Substitutions in a minibinder against an archaeal TNase-like protein

The starting design was a helical minibinder of 79 residues, set against a face made largely of strands on a TNase-like domain-containing protein from a Thorarchaeota archaeon. The target chain shown may be just one domain of that protein. Nothing here was measured: all structures and effects on binding are predictions.

Target: MLNHFSEHPQKIVHPYNVFRAICTEVYDGDTYTMLVDLGFHTYVTIRVREQDIDTPEIRTKDLDEKAEGYKSRDRVRELILDKPCVIITDKDTTSFDRWIAKVSYFGEDGSLIPLGQQLIDEERAVPYVK

Starting design: MSVKNTLEFIVDMIPDEEVREEFRRELEEIDDDDDIDIEFLERLLNYVRKNGKAFTKAPKRWIERYLERLLRELRERKQ

Folding the sequences together gives this model.
């Protein structure tokens, strides 16, 4: 960047990709609906795909994989459904209203916990890049 | 204290500053989820129903379903 203020003034003043949100639906272990606070009393509902993880497929004829997929989904529901989250959108790759994001939730002590890594640590997801 | 945090998010959505601060003050008096008052939830839900035009359609519908479910659960426990 040649000049931090002249190239990206909005990026310097406030980030555009970090939002607080409420998770309102969990479809499977890595795809959710988020009600996102955009500021200025403006809220949008988007679908997010959890960045850099993969969870077992729920829509499959492999019954073992399907069962594991439900375990991941149910765990995500326990952690974030109807609860505040913080999301960090990493890139705009949506074909409609779906985004790639890193979701974090609040632990009992108020700490912010990355959901994707939590699922990997619990063996409910595996790392996935590309 | 997950329910209180969700209620705080909902109260923050209220556009009218005076009403938002009134609900916020009441919510701050609640120290954990067991202290959540049915009368508070009834007033909040009634406000959302009567003033839904101030909200976009999607937030209002989710808020109503959430509060209605929470009220059902608390009433079944006879609080």
């Amino acid at each position: 960047m040649l000049n931090h203020f002249s190239e990206h003034p909005q990026k310097i003043v406030h980030p555009y990709n970090v939002f607080r949100a409420i998770c309102t639906e969990v479809y499977d272990g890595d795809t959710y609906t988020m009600l996102v606070d955009l500021g200025f009393h403006t809220y949008v509902t988007i679908r997010v795909r959890e960045q850099d993880i993969d969870t077992p497929e729920i829509r499959t004829k492999d019954l073992d994989e399907k069962a594991e997929g439900y375990k991941s989904r149910d765990r995500v529901r326990e952690l974030i459904l109807d609860k505040p989250c913080v999301i960090i959108t990493d890139k705009d790759t949506t074909s409609f209203d779906r985004w790639i994001a890193k979701v974090s939730y609040f632990g009992e002590d108020g700490s912010l916990i990355p959901l994707g890594q939590q699922l990997i640590d619990e063996e409910r997801a595996v790392p996935y890049v590309k | 204290m997950s329910v209180k945090n969700t209620l705080e998010f909902i109260v923050d959505m209220i556009p009218d500053e005076e009403v938002r601060e009134e609900f916020r003050r009441e919510l701050e008096e609640i120290d954990d989820d067991d202290d959540i008052d049915i009368e508070f939830l009834e007033r909040l839900l009634n406000y959302v129903r009567k003033n839904g035009k101030a909200f976009t359609k999607a937030p209002k519908r989710w808020i109503e379903r959430y509060l209605e479910r929470l009220l059902r659960e608390l009433r079944e426990r006879k609080q």

The binder sat on helices 1 and 4. On helix 1, F9 lay against target R20, A21, I22 and Y43, and M13 against target L35 and Y43. Binder D12 formed a salt bridge with target R20, T6 hydrogen-bonded to the backbone of target D82, and N5 rested on target P84. On helix 4, P59 met target L35, while W62 covered target I22 and T24. The W62, Y66 and R69 side chains converged on target D82, through a hydrogen bond, packing and a salt bridge, respectively.

Each variant was made from the template, meaning the best design up to that point, and compared with it. All substitutions are in the binder.

1. Binding-wise, the Y66->I variant was predicted to be impaired. Isoleucine still lay against target D82 from helix 4, and the binder's R20 gained a hydrogen bond to target H41, so the contacts do not explain the decline. A branched aliphatic group may be a poorer neighbor for that aspartate than the broad tyrosine ring.

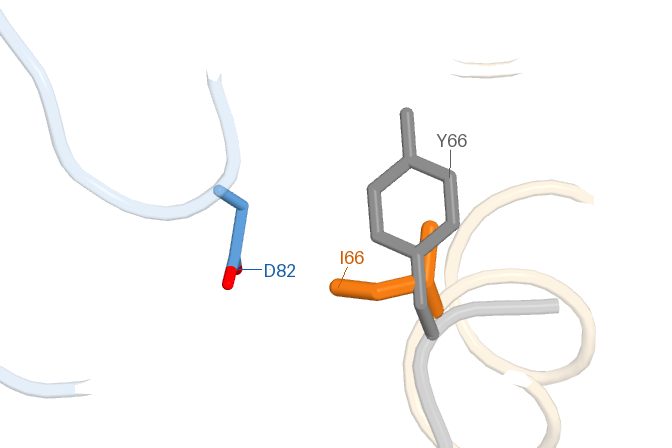
Y66->I beside target D82, with the old side chain in gray, the new one in orange and target residues in blue. These views use one predicted model apiece and draw its polar contacts as dashes; the discussion ignores those that don't recur across predictions.

2. R69->N was computed to be neutral for binding. The short, uncharged asparagine gave up the salt bridge from helix 4 to target D82 and found no other partner. That ion pair apparently contributed little, as is common when water competes for the charges. The template kept R69.

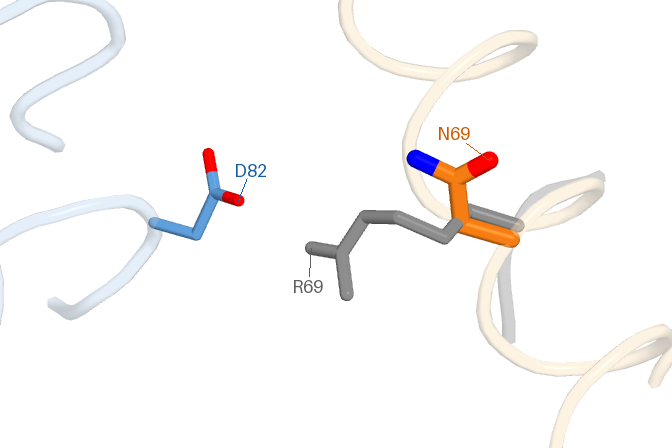
R69->N with target D82.

3. S2->A: predicted binding held steady versus the template. Serine, at the beginning of helix 1, had only grazed target K83. Alanine settled against it more fully, but so small a contact seems to have counted for little, and it was not adopted.

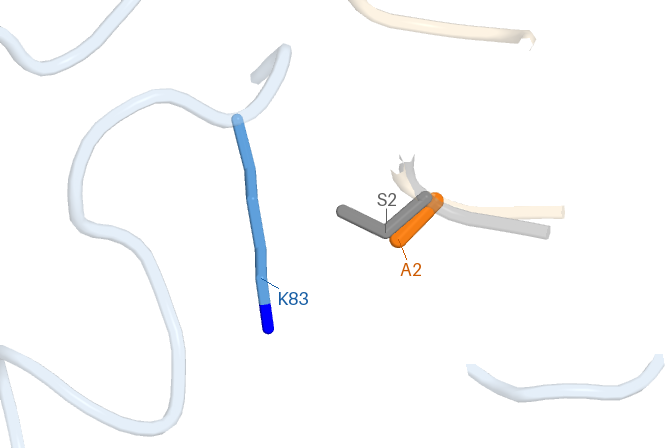
S2->A with target K83.

4. In binding terms, the variant combining S2->Y, R20->Q and R69->H was modelled as impaired. Binder position 2 lost its light touch on target K83, position 20 on helix 2 lost a similar one on target H41, and histidine did not maintain the salt bridge to target D82. Since that bridge had been dispensable in variant 2, its loss is an unlikely sole cause, but the three effects could not be separated.

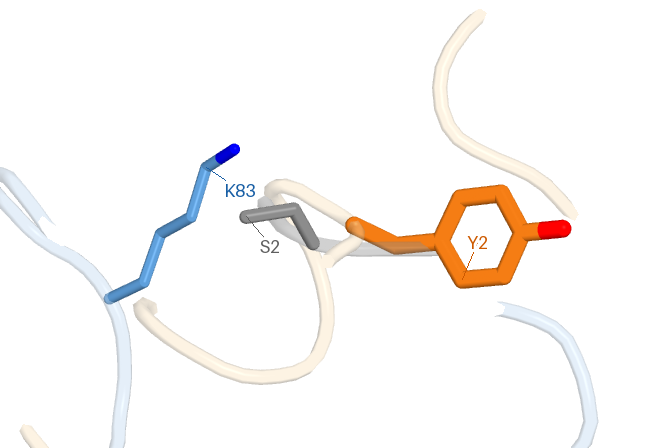
S2->Y with target K83.

5. N5->S was predicted to be neutral for binding. Serine leaned on target P84 just as asparagine had, suggesting that a small side chain is enough for this helix 1 contact. N5 stayed in the template.

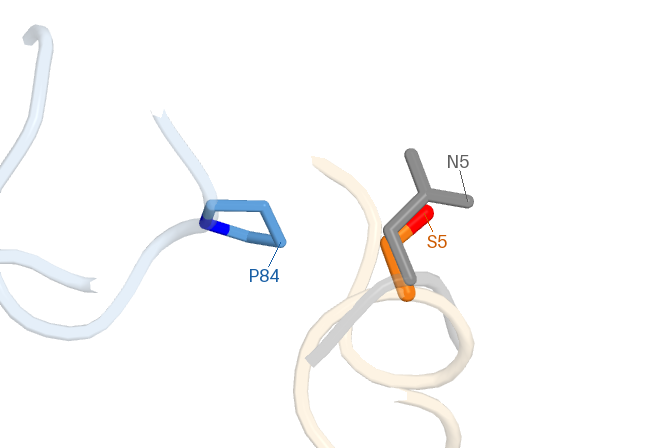
N5->S with target P84.

6. T6->Y: predicted binding deteriorated sharply versus the template. Threonine had hydrogen-bonded to the backbone of target D82, and with tyrosine the binder could no longer be placed reliably. A hydroxyl that reaches the target's main chain from so short a side chain implies a close approach, probably with no room for a ring.

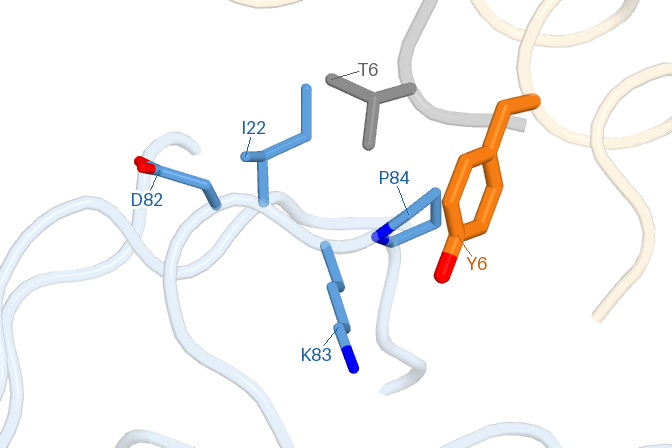
T6->Y with target I22, D82, K83 and P84.

7. For binding, the variant carrying F9->L, D12->T and M13->Q was computed to be severely impaired. No trustworthy binding mode emerged, so the new contacts are unknown. Together the substitutions removed the ring over target R20, A21 and I22, the charge paired with target R20, and the nonpolar cover on target L35 and Y43. Much of the grip of helix 1 presumably went with them, though no one change can be blamed.

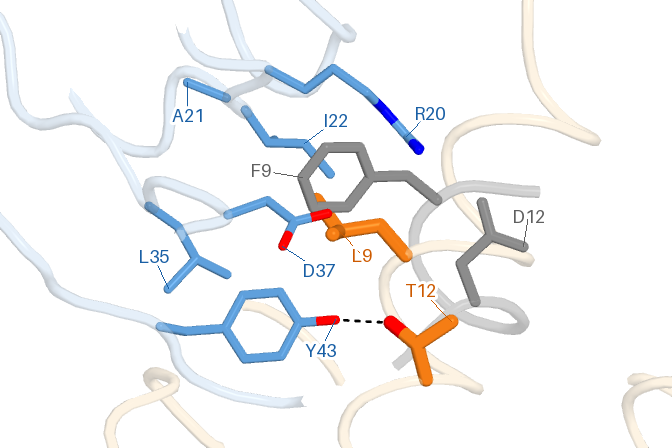
F9->L and D12->T with target R20, A21, I22, L35, D37 and Y43.

8. F9->E was predicted to be unfavorable for binding. Glutamate made its own salt bridge with target R20 and lay against target I22 and P84, but gave up the ring's contacts with target A21 and Y43. Binder D12 no longer packed against target R20, while P59 reached target Y43. An added ion pair was apparently poor payment for putting a charge where an aromatic ring had covered a largely nonpolar patch.

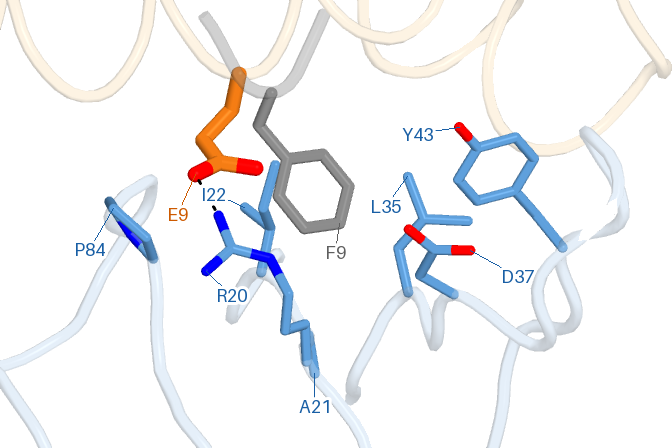
F9->E with target R20, A21, I22, L35, D37, Y43 and P84.

9. T6->V: modelled binding fell relative to the template. Valine has nearly the shape of threonine but no hydroxyl, and it exchanged the hydrogen bond to the target D82 backbone for contact with target P84. The rest of helix 1 adjusted: M1 replaced N5 against target P84, F9 reached target L35 and D37, and D12 lost its packing against target R20. Taken with the tyrosine result, this suggests that position 6 needs both small size and a hydrogen-bonding group.

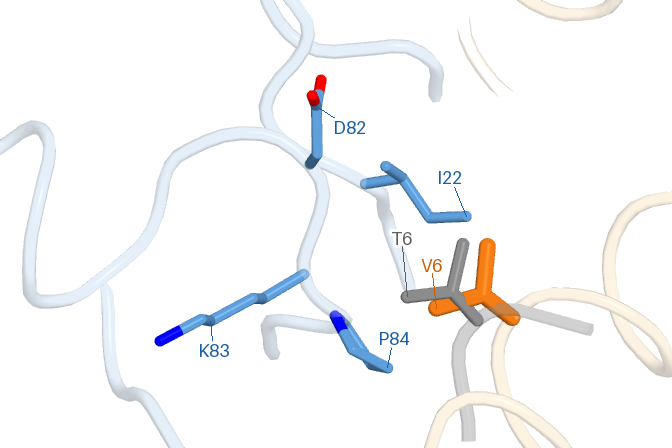
T6->V with target I22, D82, K83 and P84.

10. Binding-wise, the M13->P variant was predicted to be badly impaired. Proline kept contact with target Y43 and made a backbone hydrogen bond to target H41, but lost target L35. Again binder P59 reached target Y43 and D12 stopped packing against target R20. Proline lacks the amide hydrogen a helix relies on, so distortion at the end of helix 1 may have mattered more than any one contact.

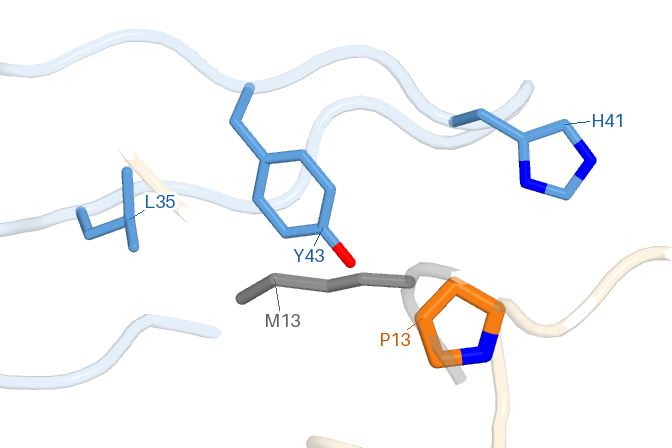
M13->P with target L35, H41 and Y43.

11. Y66->H was computed to be unfavorable for binding. Histidine, like isoleucine before it, remained against target D82, so the contacts again offer no explanation. With both an aliphatic group and a smaller ring falling short, the full size of tyrosine may matter, either at the interface or within the binder.

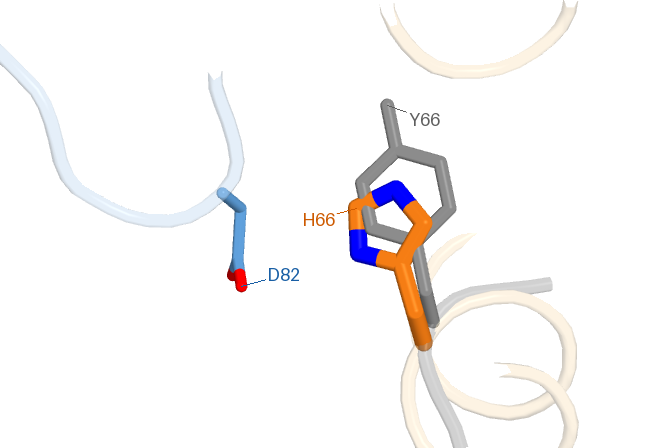
Y66->H with target D82.

12. M13->A, R20->Q and A58->K: predicted binding declined versus the template. Alanine still met target Y43 but fell short of target L35, and glutamine lost the glancing contact with target H41. Lysine on helix 4 merely brushed target T45, as alanine had, while binder P59 gained target Y43. Reduced nonpolar bulk at position 13 is a plausible cause, but R20->Q also appeared in the impaired variant 4, and none of these changes was tested alone.

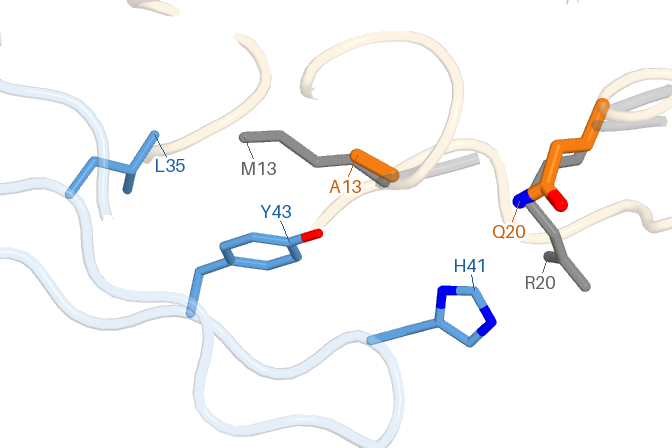
M13->A and R20->Q with target L35, H41 and Y43.

13. As for binding, the I14->T variant was modelled as essentially unchanged. Isoleucine, in the loop after helix 1, had no lasting contact with the target, and threonine only skimmed target H41. The position appeared peripheral, and the template kept I14.

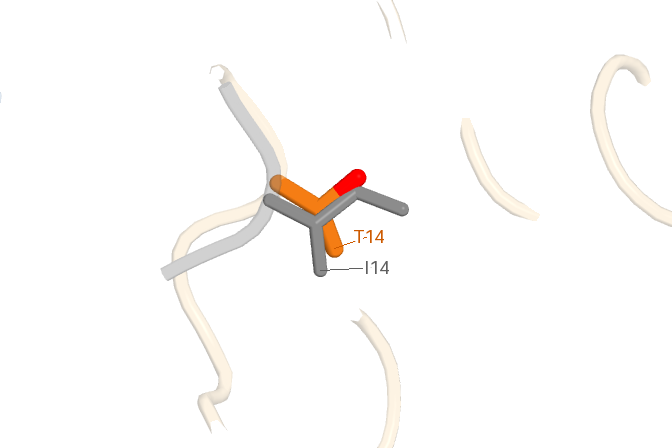
I14->T, with no target residue near enough to be drawn.

14. D12->P was predicted to be unfavorable for binding. Both the salt bridge and the packing with target R20 disappeared, leaving faint contacts with target H41 and Y43, and binder F9 lost target Y43. On helix 4, R65 gained a hydrogen bond to the target T24 backbone and a salt bridge with target E25, without making up the deficit. The cost could reflect the missing charge, proline's strain on helix 1, or both.

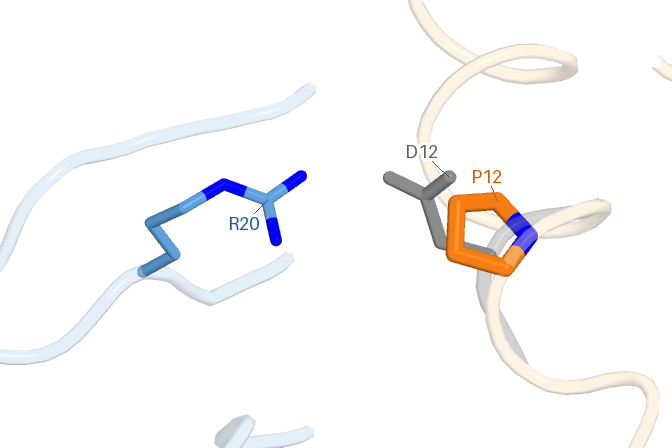
D12->P with target R20.

15. T56->Q: predicted binding improved over the template. Threonine, in the loop before helix 4, had made no persistent contact. The longer glutamine lay along target T42 and Y43 and hydrogen-bonded to the Y43 backbone. Around it, binder P59 gained target Y43, F9 exchanged target Y43 for P84, and M13 let go of target L35. The gain probably came from giving an idle position the reach and polarity to engage the main chain of a target strand. This variant became the template.

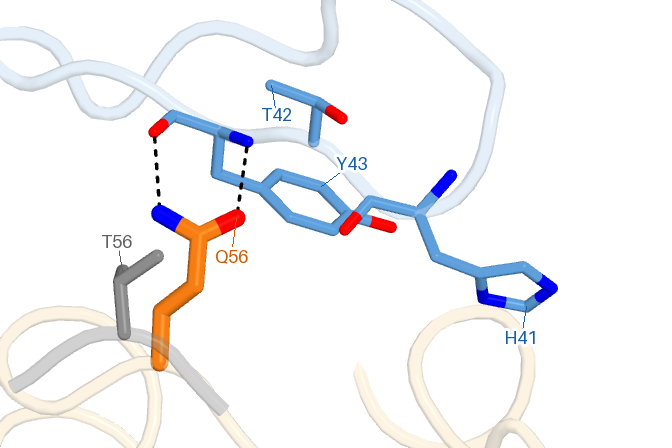
T56->Q with target H41, T42 and Y43.

16. Binding-wise, the variant with D12->E, Q56->T and W62->I was computed to be greatly impaired. The model gave no dependable placement for the binder. The changes lengthened the partner of target R20, withdrew the glutamine from target Y43, and removed the indole that covered target I22 and T24 and hydrogen-bonded to target D82. The starting design had docked with T56, so that reversion hardly accounts for everything. Loss of the large ring is a reasonable suspect, though it was not isolated.

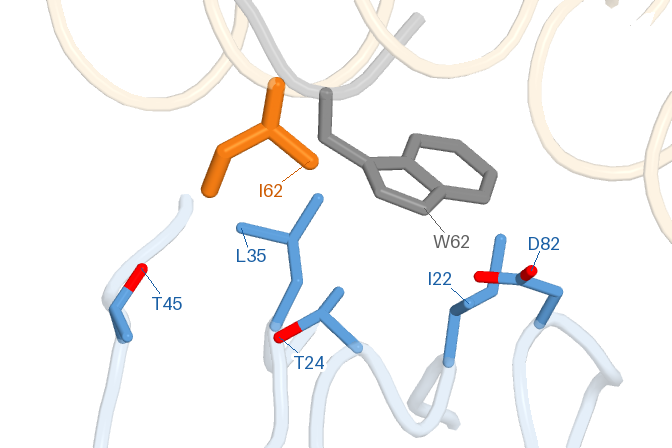
W62->I with target I22, T24, L35, T45 and D82.

17. The combination of A58->D, P59->V and K78->A was predicted to be favorable for binding. Aspartate turned a marginal contact with target T45 into a hydrogen bond, and valine preserved proline's contacts with target L35 and Y43. Position 78 stayed clear of the target. Binder W62 now also reached target L35, while Q56 lost target T42. A carboxylate suits a threonine hydroxyl, and valine suits the nonpolar surface next to it, but the credit belongs to the set. All three substitutions entered the template.

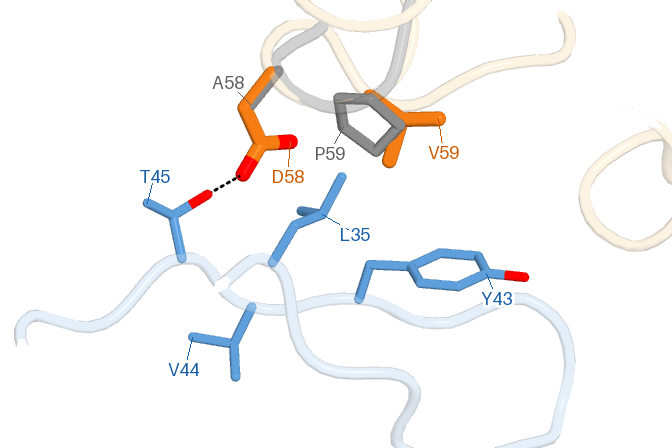
P59->V and A58->D with target L35, Y43, V44 and T45.

18. N5->G, D34->I and W62->F: modelled binding stayed about level with the template. Glycine only grazed target P84, and loop position 34 remained out of contact. Phenylalanine covered target I22, T24 and L35 as tryptophan had, but could not hydrogen-bond to target D82. A hydrogen bond that binder R65 made to the target T24 backbone in the template was also lost. Unless the changes offset one another, aromatic coverage mattered more at position 62 than the indole's hydrogen bond. None was carried forward.

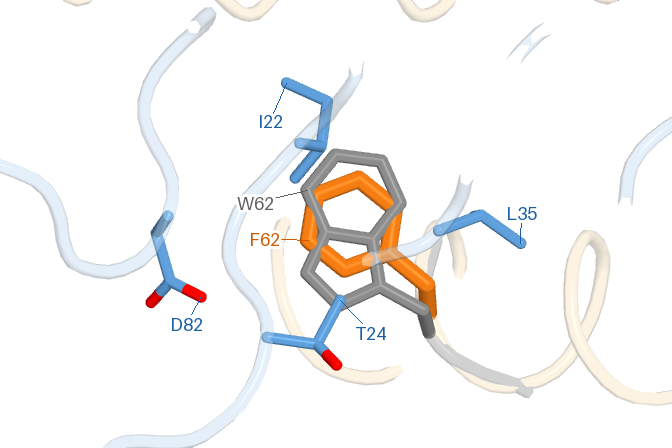
W62->F with target I22, T24, L35 and D82.

19. For binding, the variant with F9->L, Q56->K and R65->H was predicted to be strongly impaired. Leucine retained target R20, I22 and P84 but not A21. Lysine kept the hydrogen bond to the target Y43 backbone without packing against that residue, and histidine lost the bond to the target T24 backbone. Binder V59 also left target Y43, although M13 regained target L35. Thinner packing around target A21 and Y43 may explain the drop. F9->L featured in the severely impaired variant 7 too, but was never tried by itself.

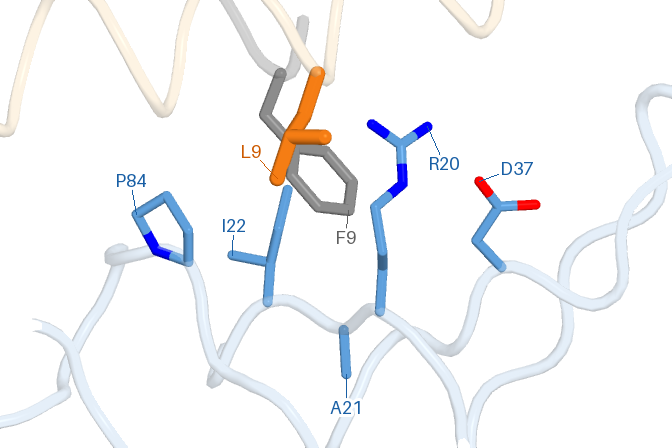
F9->L with target R20, A21, I22, D37 and P84.

The best design overall was variant 17, which carried T56->Q, A58->D, P59->V and K78->A. It was predicted to bind better than the starting design, and its interface was modelled with confidence.

Final design: MSVKNTLEFIVDMIPDEEVREEFRRELEEIDDDDDIDIEFLERLLNYVRKNGKAFQKDVKRWIERYLERLLRELRERAQ

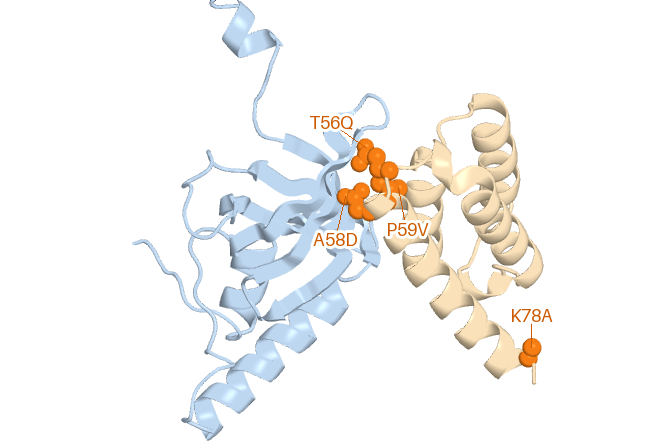
The whole final complex, with the target in pale blue, the binder in pale orange and the side chains that differ from the start as orange spheres.

For this target, the predictions favor aromatic cover over the nonpolar strand surface: phenylalanine at binder position 9 against target R20, A21, I22 and P84, and tryptophan or perhaps phenylalanine at 62 against target I22, T24 and L35. Methionine at 13 and valine at 59 add nonpolar contact around target Y43, and tyrosine is preferred at 66 beside target D82. The favored polar groups are threonine at 6 for the target D82 backbone, aspartate at 12 for target R20, and glutamine at 56 for both packing and a backbone hydrogen bond at target Y43. Aspartate at 58, paired with target T45, also belongs here, although it and V59 were tested only as part of a set.

Binder positions 2, 5, 14 and 69 each tolerated a smaller side chain. The predictions argue against proline at 12 or 13, a bulky or purely nonpolar residue at 6, an acidic residue at 9, and isoleucine or histidine at 66. Less certainly, since the evidence came from combined substitutions, they also discourage replacing the ring at 9 or 62 with an aliphatic side chain.